# Reading a minibinder's interface, side chain by side chain

The target is a polymerase/histidinol phosphatase N-terminal domain-containing protein from Acidithiobacillaceae, possibly a single domain of it: MAQQYPVSPVDLHMHSMASDGTMTPADLVQRVHGAGVRVMALTDHDNTAGLDEAAVQAETLDIRLIPGVEISSEWETQGIHIVGLFVDPKNSVLQEGLSRIMAFRDWRAMEIDRLLANAGIPGAEAGARAMAGSRMVGRSHFGRWLVREGCCADANEAFGKYLGRGCKAYVPSNWIPMTEVVGWIHTAGGYAVLAHPGRYKLSGTRLRALLSAFRDAGGVGLEVCTGSQAAGDREHLGRLAQQLGMAGSVGSDFHGPDAGHAAIGHLLPLPDGVEPVWERAGIHLY

The starting design is a 65-residue minibinder: MSINIDISQYKDEKDYDELYKEIKKALETNSMEAVIDELFTSFDLEDPTIELLQKVFDRIKEEAK

The two are predicted to dock like this:
């Protein structure tokens, strides 16, 4: 007989259909409630569109919804994600910043379309948007469309011939610098938290440099506990948080019941001595 | 049918052997088309990860000839 561990009462990183998750915001809140999680943050990629729907359901189910967002950014040449927690979604600086990211994504889609048309393959943007449905369009949707049209045998070929670095329809990423994104979150009244730092696979020296730069830019904390995590990573990140005077967060990065191994609330507690980021905002759960 | 590979952690040449092994394992129960589609559909897939995936799949396709 397997021992059942308690579910974490807090999960501050998850996605809905507002970005790349597979559940509506309302259904996601229902799942949070069914799992026994009491405090959640909805942190869709680069937008806050799901927060109103989630808030209605959270009120009905007596779930504490923290308004959040996961913002695409970069530090030096490293792509990173920054979670904003406790943000005011009506803040104009934040929304103008998010609109700049969405404008870049739209421009990139148009540029890929133009480059594919120059290569003899018209209609790509409309095709890729059809593949994306309600989700934000990205290179993977162009890859699927190229395969559907018979231009490539599979997505590996689509990236090897057209979409990847050095290819005819490559358009490089141009994300907003880390310091600017942290500034948007701060102006919106929120806390900036570095998402899943172990996923970036940086050396210990480079990871400490990233975290120090993030803190110095006004970053409040880092995700110490995640839904899929290498052994020892939680303890290592917890020690870094303490050494740098940063708070710890926890987040499953749940995208849906059939998306990977992440499950709502299946998170180890923060290591001893790590200040929970929600306590800096006055939330006490234990 | 589920393909349980978190490709976000595979970005470096040192990761090649492990990624190859995981993809070969997934191919025991899934078609190559399904595995490729699943792995290349990640949100904002990064260039180093794409390049590593390509090296692995190019090798596997060559081995199948």
């Amino acid at each position: 007989m397997a021992q059942q561990y308690p579910v974490s009462p807090v999960d501050l990183h998850m996605h809905s259909m507002a970005s790349d998750g597979t559940m509506t915001p309302a259904d996601l809140v229902q799942r949070v409630h069914g799992a026994g999680v009491r405090v959640m943050a909805l942190t869709d990629h680069d937008n806050t569109a799901g927060l109103d729907e989630a808030a209605v359901q959270a009120e009905t189910l007596d779930i504490r919804l923290i308004p959040g967002v996961e913002i695409s950014s970069e530090w030096e040449t490293q792509g990173i994600h920054i979670v904003g927690l406790f943000v005011d979604p009506k803040n104009s600086v934040l929304q103008e910043g998010l609109s700049r990211i969405m404008a870049f994504r739209d421009w990139r889609a148009m540029e890929i379309d133009r480059l594919l048309a120059n290569a003899g393959i018209p209609g790509a943007e409309a095709g890729a948007r059809a593949m994306a449905g309600s989700r934000m369009v990205g290179r993977s949707h162009f890859g699927r469309w190229l395969v559907r049209e018979g231009c490539c045998a599979d997505a590996n070929e689509a990236f090897g011939k057209y979409l990847g670095r050095g290819c005819k329809a490559y358009v490089p990423s141009n994300w907003i610098p880390m310091t600017e994104v942290v500034g948007w979150i701060h102006t919106a009244g929120g806390y900036a938290v570095l998402a899943h730092p172990g996923r970036y696979k940086l050396s210990g020296t480079r990871l400490r440099a990233l975290l120090s730069a993030f803190r110095d830019a006004g970053g409040v904390g880092l995700e110490v506990c995640t839904g899929s995590q290498a052994a020892g990573d939680r303890e290592h990140l917890g020690r870094l948080a303490q050494q740098l005077g940063m708070a710890g967060s926890v987040g499953s990065d749940f995208h849906g019941p059939d998306a990977g191994h992440a499950a709502i609330g299946h998170l180890l507690p923060l290591p001893d001595g790590v200040e929970p980021v929600w306590e800096r905002a006055g939330i006490h759960l234990y | 049918m589920s393909i349980n590979i978190d490709i976000s952690q595979y970005k470096d040449e040192k990761d090649y052997d492990e990624l190859y092994k995981e993809i070969k394992k997934a191919l025991e129960t899934n078609s190559m088309e399904a595995v490729i589609d699943e792995l290349f559909t990640s949100f904002d897939l990064e260039d180093p990860t794409i390049e590593l995936l390509q090296k692995v799949f190019d090798r596997i396709k060559e081995e199948a000839k």

The site combines target helices and loops. It offers positive side chains, including Arg105, Arg108, Arg139, Arg144 and Lys201, and a helical patch running from Ala155 to Gly160. The binder meets it mainly with its second and third helices, the loop between them, and its N-terminal loop.

Every structure and binding outcome here is computed, not measured. Each round makes replacements in the best design so far and is judged against it.

## Round 1

Leucine 45 to arginine accompanies lysine 61 to arginine. The backbone of loop residue Leu45 hydrogen-bonds to the target's Arg139, and Lys61, in helix 3, forms a salt bridge with the target's Asp154. What is this pair likely to do to binding?

Result: Likely diminish it greatly. Both interactions survive, but binder Phe43 loses the target's Asp20 and His45, and binder Gln9 stops resting against the target's Lys201. Extra positive charge may suit this arginine-rich site poorly, though neither replacement is tested alone.

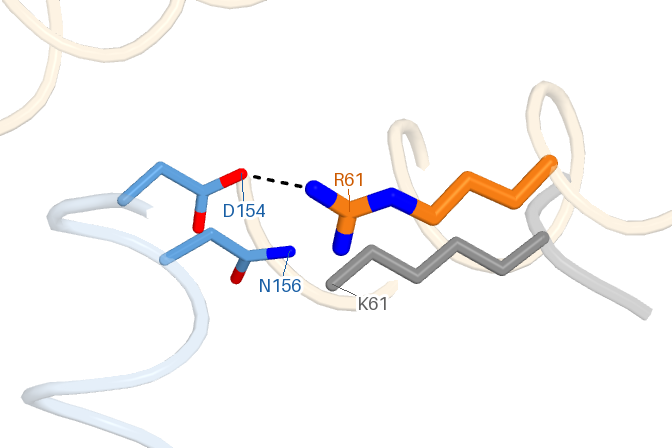
Lysine 61 to arginine near target Asp154 and Asn156, with the old side chain gray, the new one orange and target residues blue. Each close-up shows one of several predicted models, with close polar atoms joined by dashes; only those that persist from model to model count as bonds in the text.

## Round 2

Phenylalanine 40 to leucine comes with phenylalanine 57 to alanine. Phe40, in helix 2, lies against the target's Ala155, Asn156 and Phe159, while Phe57, in helix 3, grazes that Asn156. Would these be expected to raise or lower binding?

Result: Lower it sharply, most likely. The variant cannot be placed reliably on the target. Losing both rings may leave the patch poorly covered or loosen the binder's own helices.

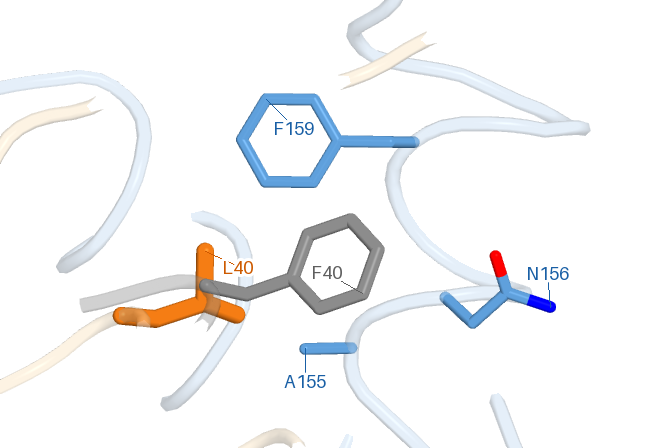
Phenylalanine 40 to leucine, overlaid on the earlier pose, near target Ala155, Asn156 and Phe159.

## Round 3

Phenylalanine 40 to valine joins aspartate 44 to asparagine. Phe40 covers the patch around the target's Phe159. Loop residue Asp44 forms salt bridges with the target's Arg105 and Arg108, touches its Trp175, and sits near its like-charged Asp46. Is this variant predicted to bind worse?

Result: Yes, far worse in the prediction, with no dependable binding position. Valine offers less surface and asparagine has no charge, so either or both could be responsible.

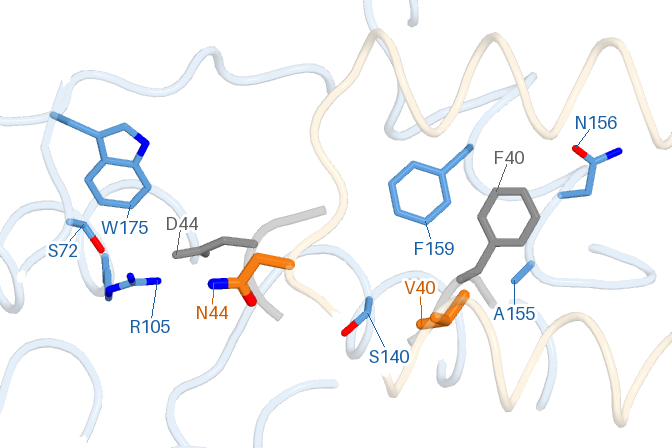
Phenylalanine 40 to valine and aspartate 44 to asparagine, overlaid on the earlier pose, near target Arg105, Phe159 and Trp175.

## Round 4

The replacement is glutamine 54 to leucine. Gln54, in helix 3, rests against the target's Phe159. Would the binder be expected to bind better or worse?

Result: Better, in the model, and Leu54 is carried forward. It contacts the target's Asn156, Phe159 and Gly160. Binder Phe57 also settles against that Asn156, while binder Asp58 loses its hydrogen bond to it. A nonpolar side chain probably suits the aromatic ring and exposed glycine better than a polar amide does.

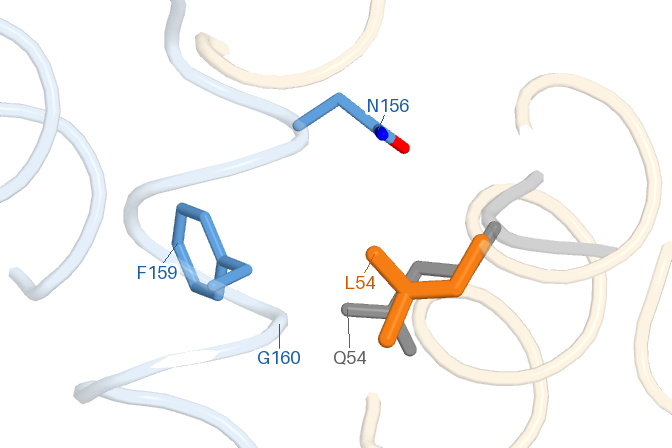
Glutamine 54 to leucine near target Asn156, Phe159 and Gly160.

## Round 5

Next comes lysine 11 to glutamate. Lys11, in the N-terminal loop, brushes the target's Gln78, Arg199 and Tyr200. Does this represent a predicted improvement in binding?

Result: No, a large predicted regression. Glu11 keeps only a faint contact with the target's Gln78. Such light contacts do not explain so large a drop.

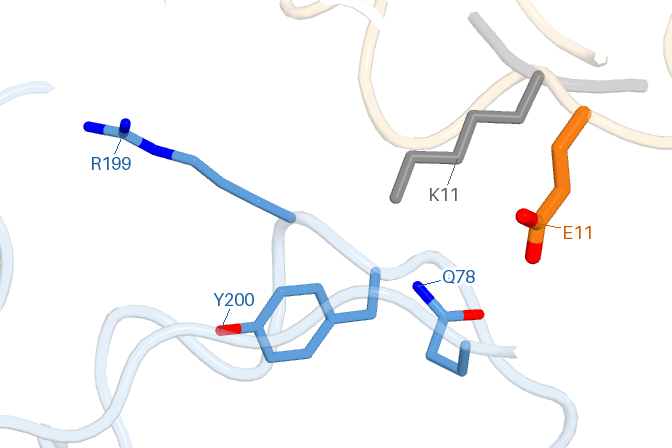
Lysine 11 to glutamate near target Gln78, Arg199 and Tyr200.

## Round 6

Consider aspartate 37 to asparagine. Asp37, in helix 2, forms a salt bridge with the target's Arg144. What is this likely to do to binding?

Result: Likely diminish it. Asn37 loses the bridge and only skims the target's Ala155. Since the side chains are similar in size, the missing negative charge is the probable cause.

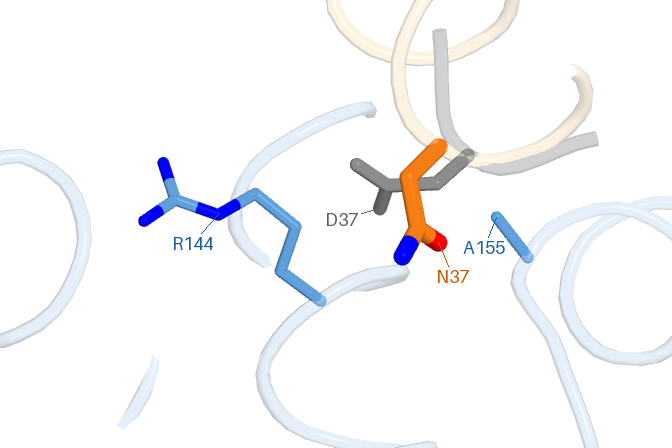
Aspartate 37 to asparagine near target Arg144 and Ala155.

## Round 7

Leucine 53 to phenylalanine comes with leucine 54 to lysine, both in helix 3. Leu53 grazes the target's Asn156, and Leu54 covers its Asn156, Phe159 and Gly160. Would these be expected to raise or lower binding?

Result: Lower it greatly, most likely. Phe53 remains peripheral, and Lys54 keeps only the target's Gly160. Binder Ser42 gains a backbone hydrogen bond to target Ser140, but binder Asp37 and Thr41 lose target Arg144, and binder Asp6 loses its salt bridge to target Arg199. A charge on the nonpolar patch may be costly, though the bulkier Phe53 could contribute.

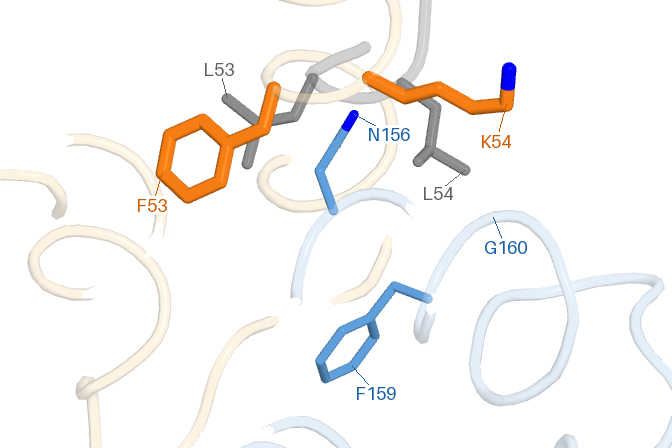
Leucine 54 to lysine and leucine 53 to phenylalanine near target Asn156, Phe159 and Gly160.

## Round 8

Aspartate 37 to glutamate accompanies glutamate 38 to tyrosine. Asp37 pairs with the target's Arg144, while its helix neighbor Glu38 has no lasting contact with the target. Is this variant predicted to bind worse?

Result: No, it is modelled as roughly equivalent, and is not kept. Glu37 makes no stable contact, but Tyr38 hydrogen-bonds to the backbone of the target's Asp258. That bond may offset the lost bridge, or the charge retained at 37 may still help from a distance.

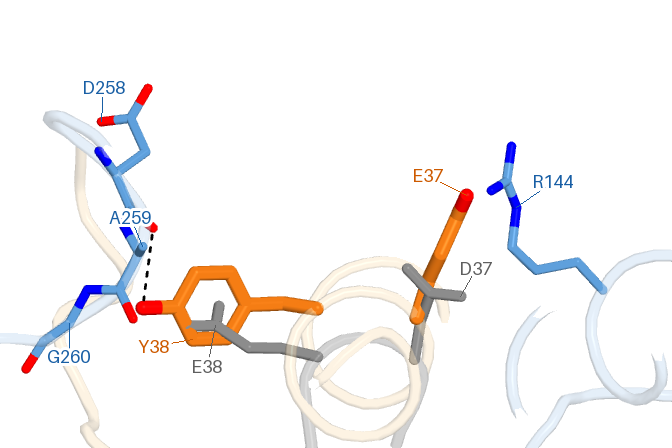
Glutamate 38 to tyrosine and aspartate 37 to glutamate near target Arg144 and Asp258.

## Round 9

Take glutamate 46 to aspartate. Glu46, in the loop before helix 3, lightly touches the target's Gly79 and Arg139. Would the binder be expected to bind better or worse?

Result: Far worse, the model suggests. The new aspartate still brushes the target's Arg139, but binder Asp44 loses target Arg105 and Trp175, and binder Asp37 loses target Arg144. The shorter side chain may reshape the loop and so displace other residues.

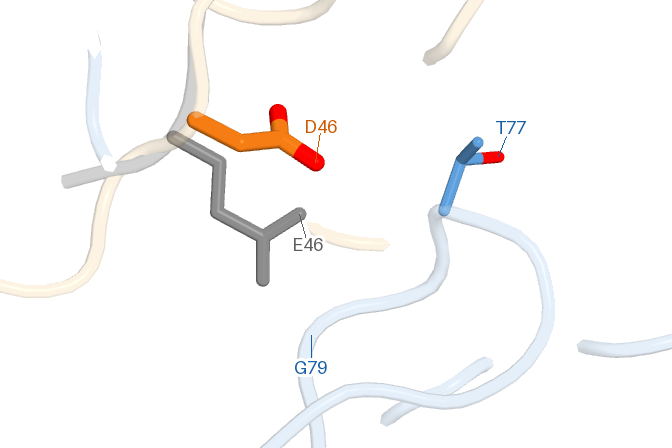
Glutamate 46 to aspartate near target Thr77 and Gly79.

## Round 10

Here the replacement is aspartate 37 to tryptophan, at the position that forms a salt bridge with the target's Arg144. Does it represent a predicted improvement in binding?

Result: No, a predicted regression. Trp37 lies against the target's Arg144 and Val147, but that added surface apparently cannot make up for the lost charge.

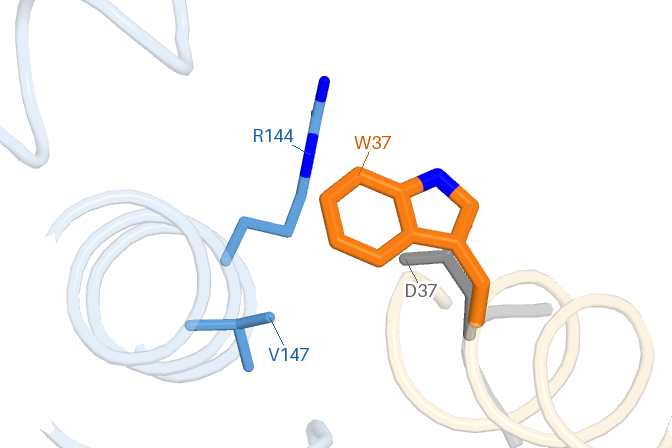
Aspartate 37 to tryptophan near target Arg144 and Val147.

## Round 11

Methionine 1 to glutamine joins serine 8 to histidine, both in the N-terminal loop. Met1 is in marginal contact with the target's Asp258, as Ser8 now is with its Arg199. What are these likely to do to binding?

Result: Likely enhance it, and both are carried forward. Gln1 has no persistent contact, His8 rests against the target's Arg199, and binder Asn4 gains a backbone hydrogen bond to target His261. A ring offers arginine more surface than serine does, which may help, but the replacements cannot be credited separately.

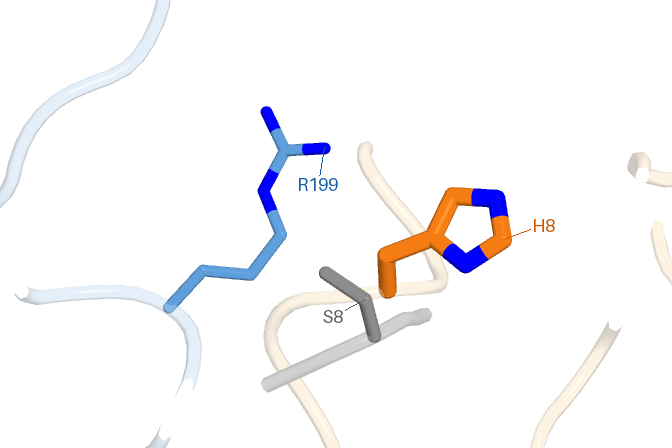
Serine 8 to histidine near target Arg199.

## Round 12

Consider aspartate 44 to alanine. Asp44 pairs with the target's Arg105 and Arg108 and leans on its Trp175. Would this be expected to raise or lower binding?

Result: Lower it sharply, most likely. Ala44 only grazes the target's His45 and His81, and binder Lys11 loses target Lys201. A methyl group offers neither charge nor hydrogen bonds, probably leaving the arginines without a partner.

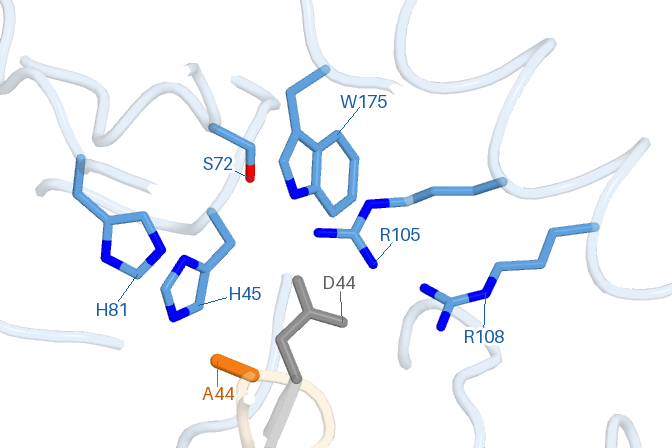
Aspartate 44 to alanine near target His45, His81, Arg105, Arg108 and Trp175.

## Round 13

Aspartate 44 to asparagine comes with phenylalanine 57 to leucine. Asp44 holds the target's Arg105 and Arg108, and Phe57 lies against its Asn156. Is this variant predicted to bind worse?

Result: Yes, it is computed to be worse. Asn44 hydrogen-bonds to the target's His45 and Arg105, and Leu57 still meets its Asn156. Binder Thr41 trades target Arg144 for a backbone hydrogen bond to Ser140, binder Phe43 gains target Gly138, and binder Lys11 loses target Lys201. Neutral hydrogen bonds may only partly replace the salt bridges, although Leu57 could share the blame.

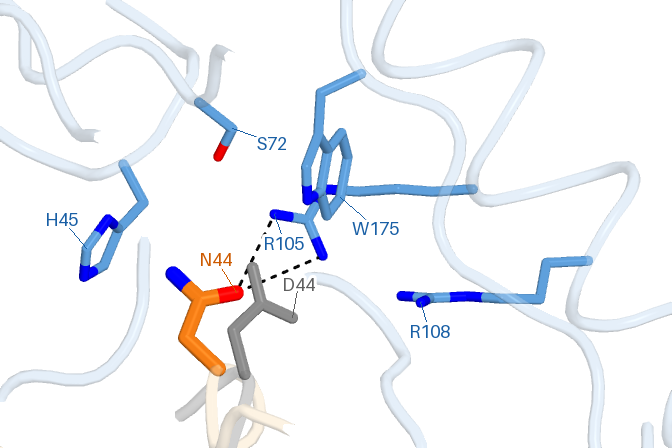
Aspartate 44 to asparagine near target His45, Arg105, Arg108 and Trp175.

## Round 14

Phenylalanine 43 to arginine accompanies leucine 45 to tyrosine. Loop residue Phe43 sits against the target's Asp20, His45 and Met136, and Leu45's backbone bonds to its Arg139. Would the binder be expected to bind better or worse?

Result: Far worse, by prediction. Tyr45 keeps the backbone bond, while Arg43 leaves the old contacts and hydrogen-bonds to the target's His255. Binder Asp44 gains target Gly138 but loses its bridge to Arg105, and binder Glu51 gains packing against target Arg165. Exchanging a nestled ring for a positive charge plausibly unsettles the loop, though Tyr45 may also matter.

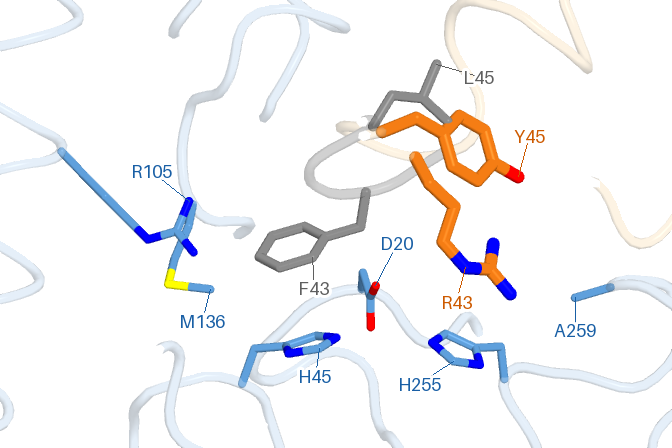
Phenylalanine 43 to arginine and leucine 45 to tyrosine near target Asp20, His45, Met136 and His255.

## Round 15

Take leucine 54 to isoleucine, where Leu54 spans the target's Asn156, Phe159 and Gly160. Does it represent a predicted improvement in binding?

Result: No; predicted binding is about the same, so leucine stays. Ile54 contacts only the target's Phe159, but binder Asp58 regains its hydrogen bond to target Asn156, and binder Asn4 lies against target His261. These gains may balance the reduced coverage.

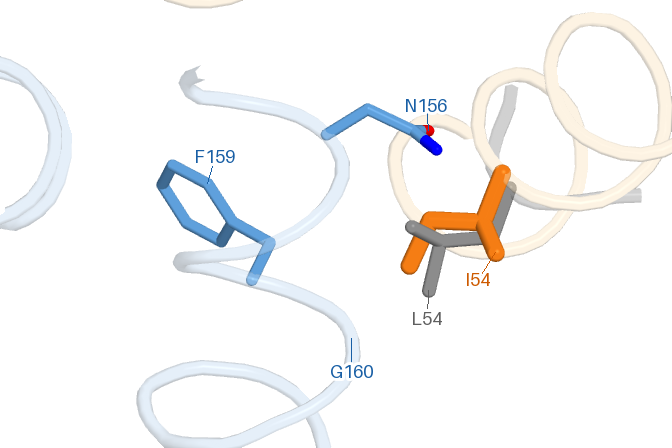
Leucine 54 to isoleucine near target Asn156, Phe159 and Gly160.

## Round 16

Now consider leucine 54 to valine, a smaller side chain facing the same target residues, Asn156, Phe159 and Gly160. What is it likely to do to binding?

Result: Likely next to nothing, and leucine again stays. Val54 touches only the target's Gly160, while binder Asp58 and Asn4 make the same gains as with isoleucine. Aliphatic character seems to matter more here than exact shape.

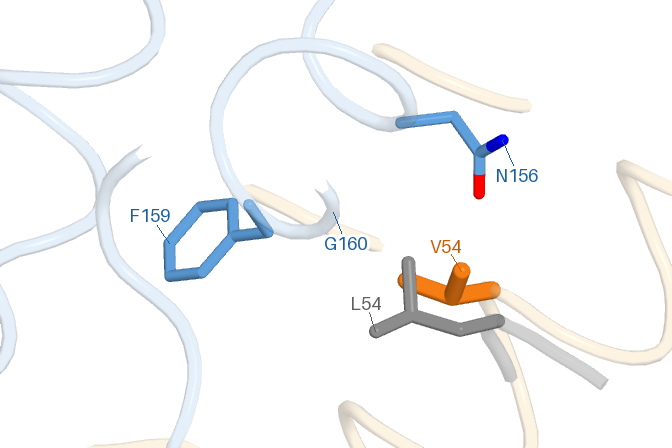
Leucine 54 to valine near target Asn156, Phe159 and Gly160.

## Round 17

Aspartate 37 to glutamine joins leucine 54 to phenylalanine. Asp37 pairs with the target's Arg144, and Leu54 covers its Asn156, Phe159 and Gly160. Would these be expected to raise or lower binding?

Result: Lower it, most likely. Gln37 merely brushes the target's Arg144. Phe54 keeps leucine's contacts, but binder Phe57 loses target Asn156 and binder Lys11 loses target Lys201. The drop fits the other neutral replacements at 37, so phenylalanine's own effect is uncertain.

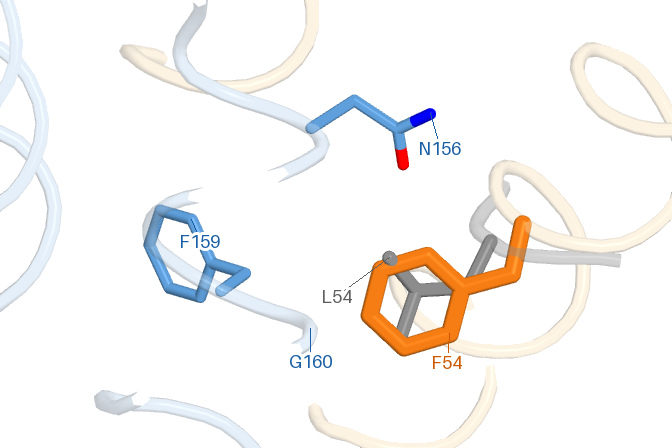
Leucine 54 to phenylalanine near target Asn156, Phe159 and Gly160.

## What this target wants from a binder

The best design overall comes from round 11 and is predicted, with a confidently modelled interface, to bind far better than the start. It carries methionine 1 to glutamine, serine 8 to histidine and glutamine 54 to leucine: QSINIDIHQYKDEKDYDELYKEIKKALETNSMEAVIDELFTSFDLEDPTIELLLKVFDRIKEEAK

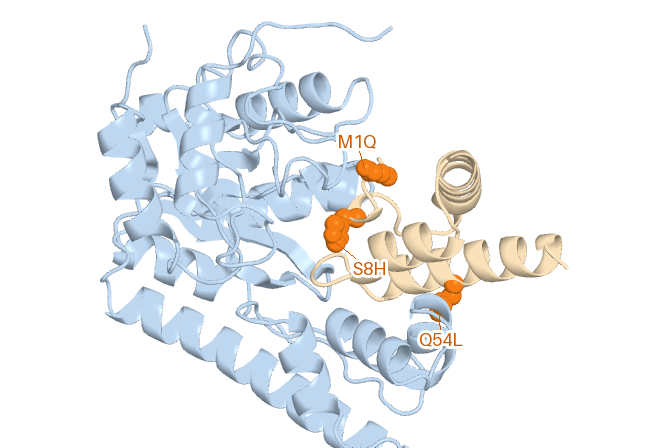
The whole final complex, with the target pale blue, the binder pale orange and the side chains that differ from the start as orange spheres.

The predictions favor acidic side chains facing the target's arginines, most clearly binder Asp44 at Arg105 and Arg108, and a negative charge at binder position 37 near Arg144. Binder Asp15, Asp47, Glu51 and Lys61 also form salt bridges, with the target's Lys201, Arg139, Arg165 and Asp154 respectively, though their importance is never isolated.

Around the target's Phe159, they favor an aliphatic residue at binder position 54, with leucine, isoleucine and valine performing similarly. They also support keeping the binder's Phe40 there and its Phe43 against target His45 and Met136, although these rings are only changed alongside other residues. In the N-terminal loop, they favor His8 beside target Arg199, introduced together with Gln1.

The predictions argue against neutralizing binder positions 37 or 44 and, from paired replacements only, against positive charge at 43, 45 or 54. They also favor keeping binder Lys11 and Glu46, where reversing a charge or shortening a side chain is costly despite light contact with the target.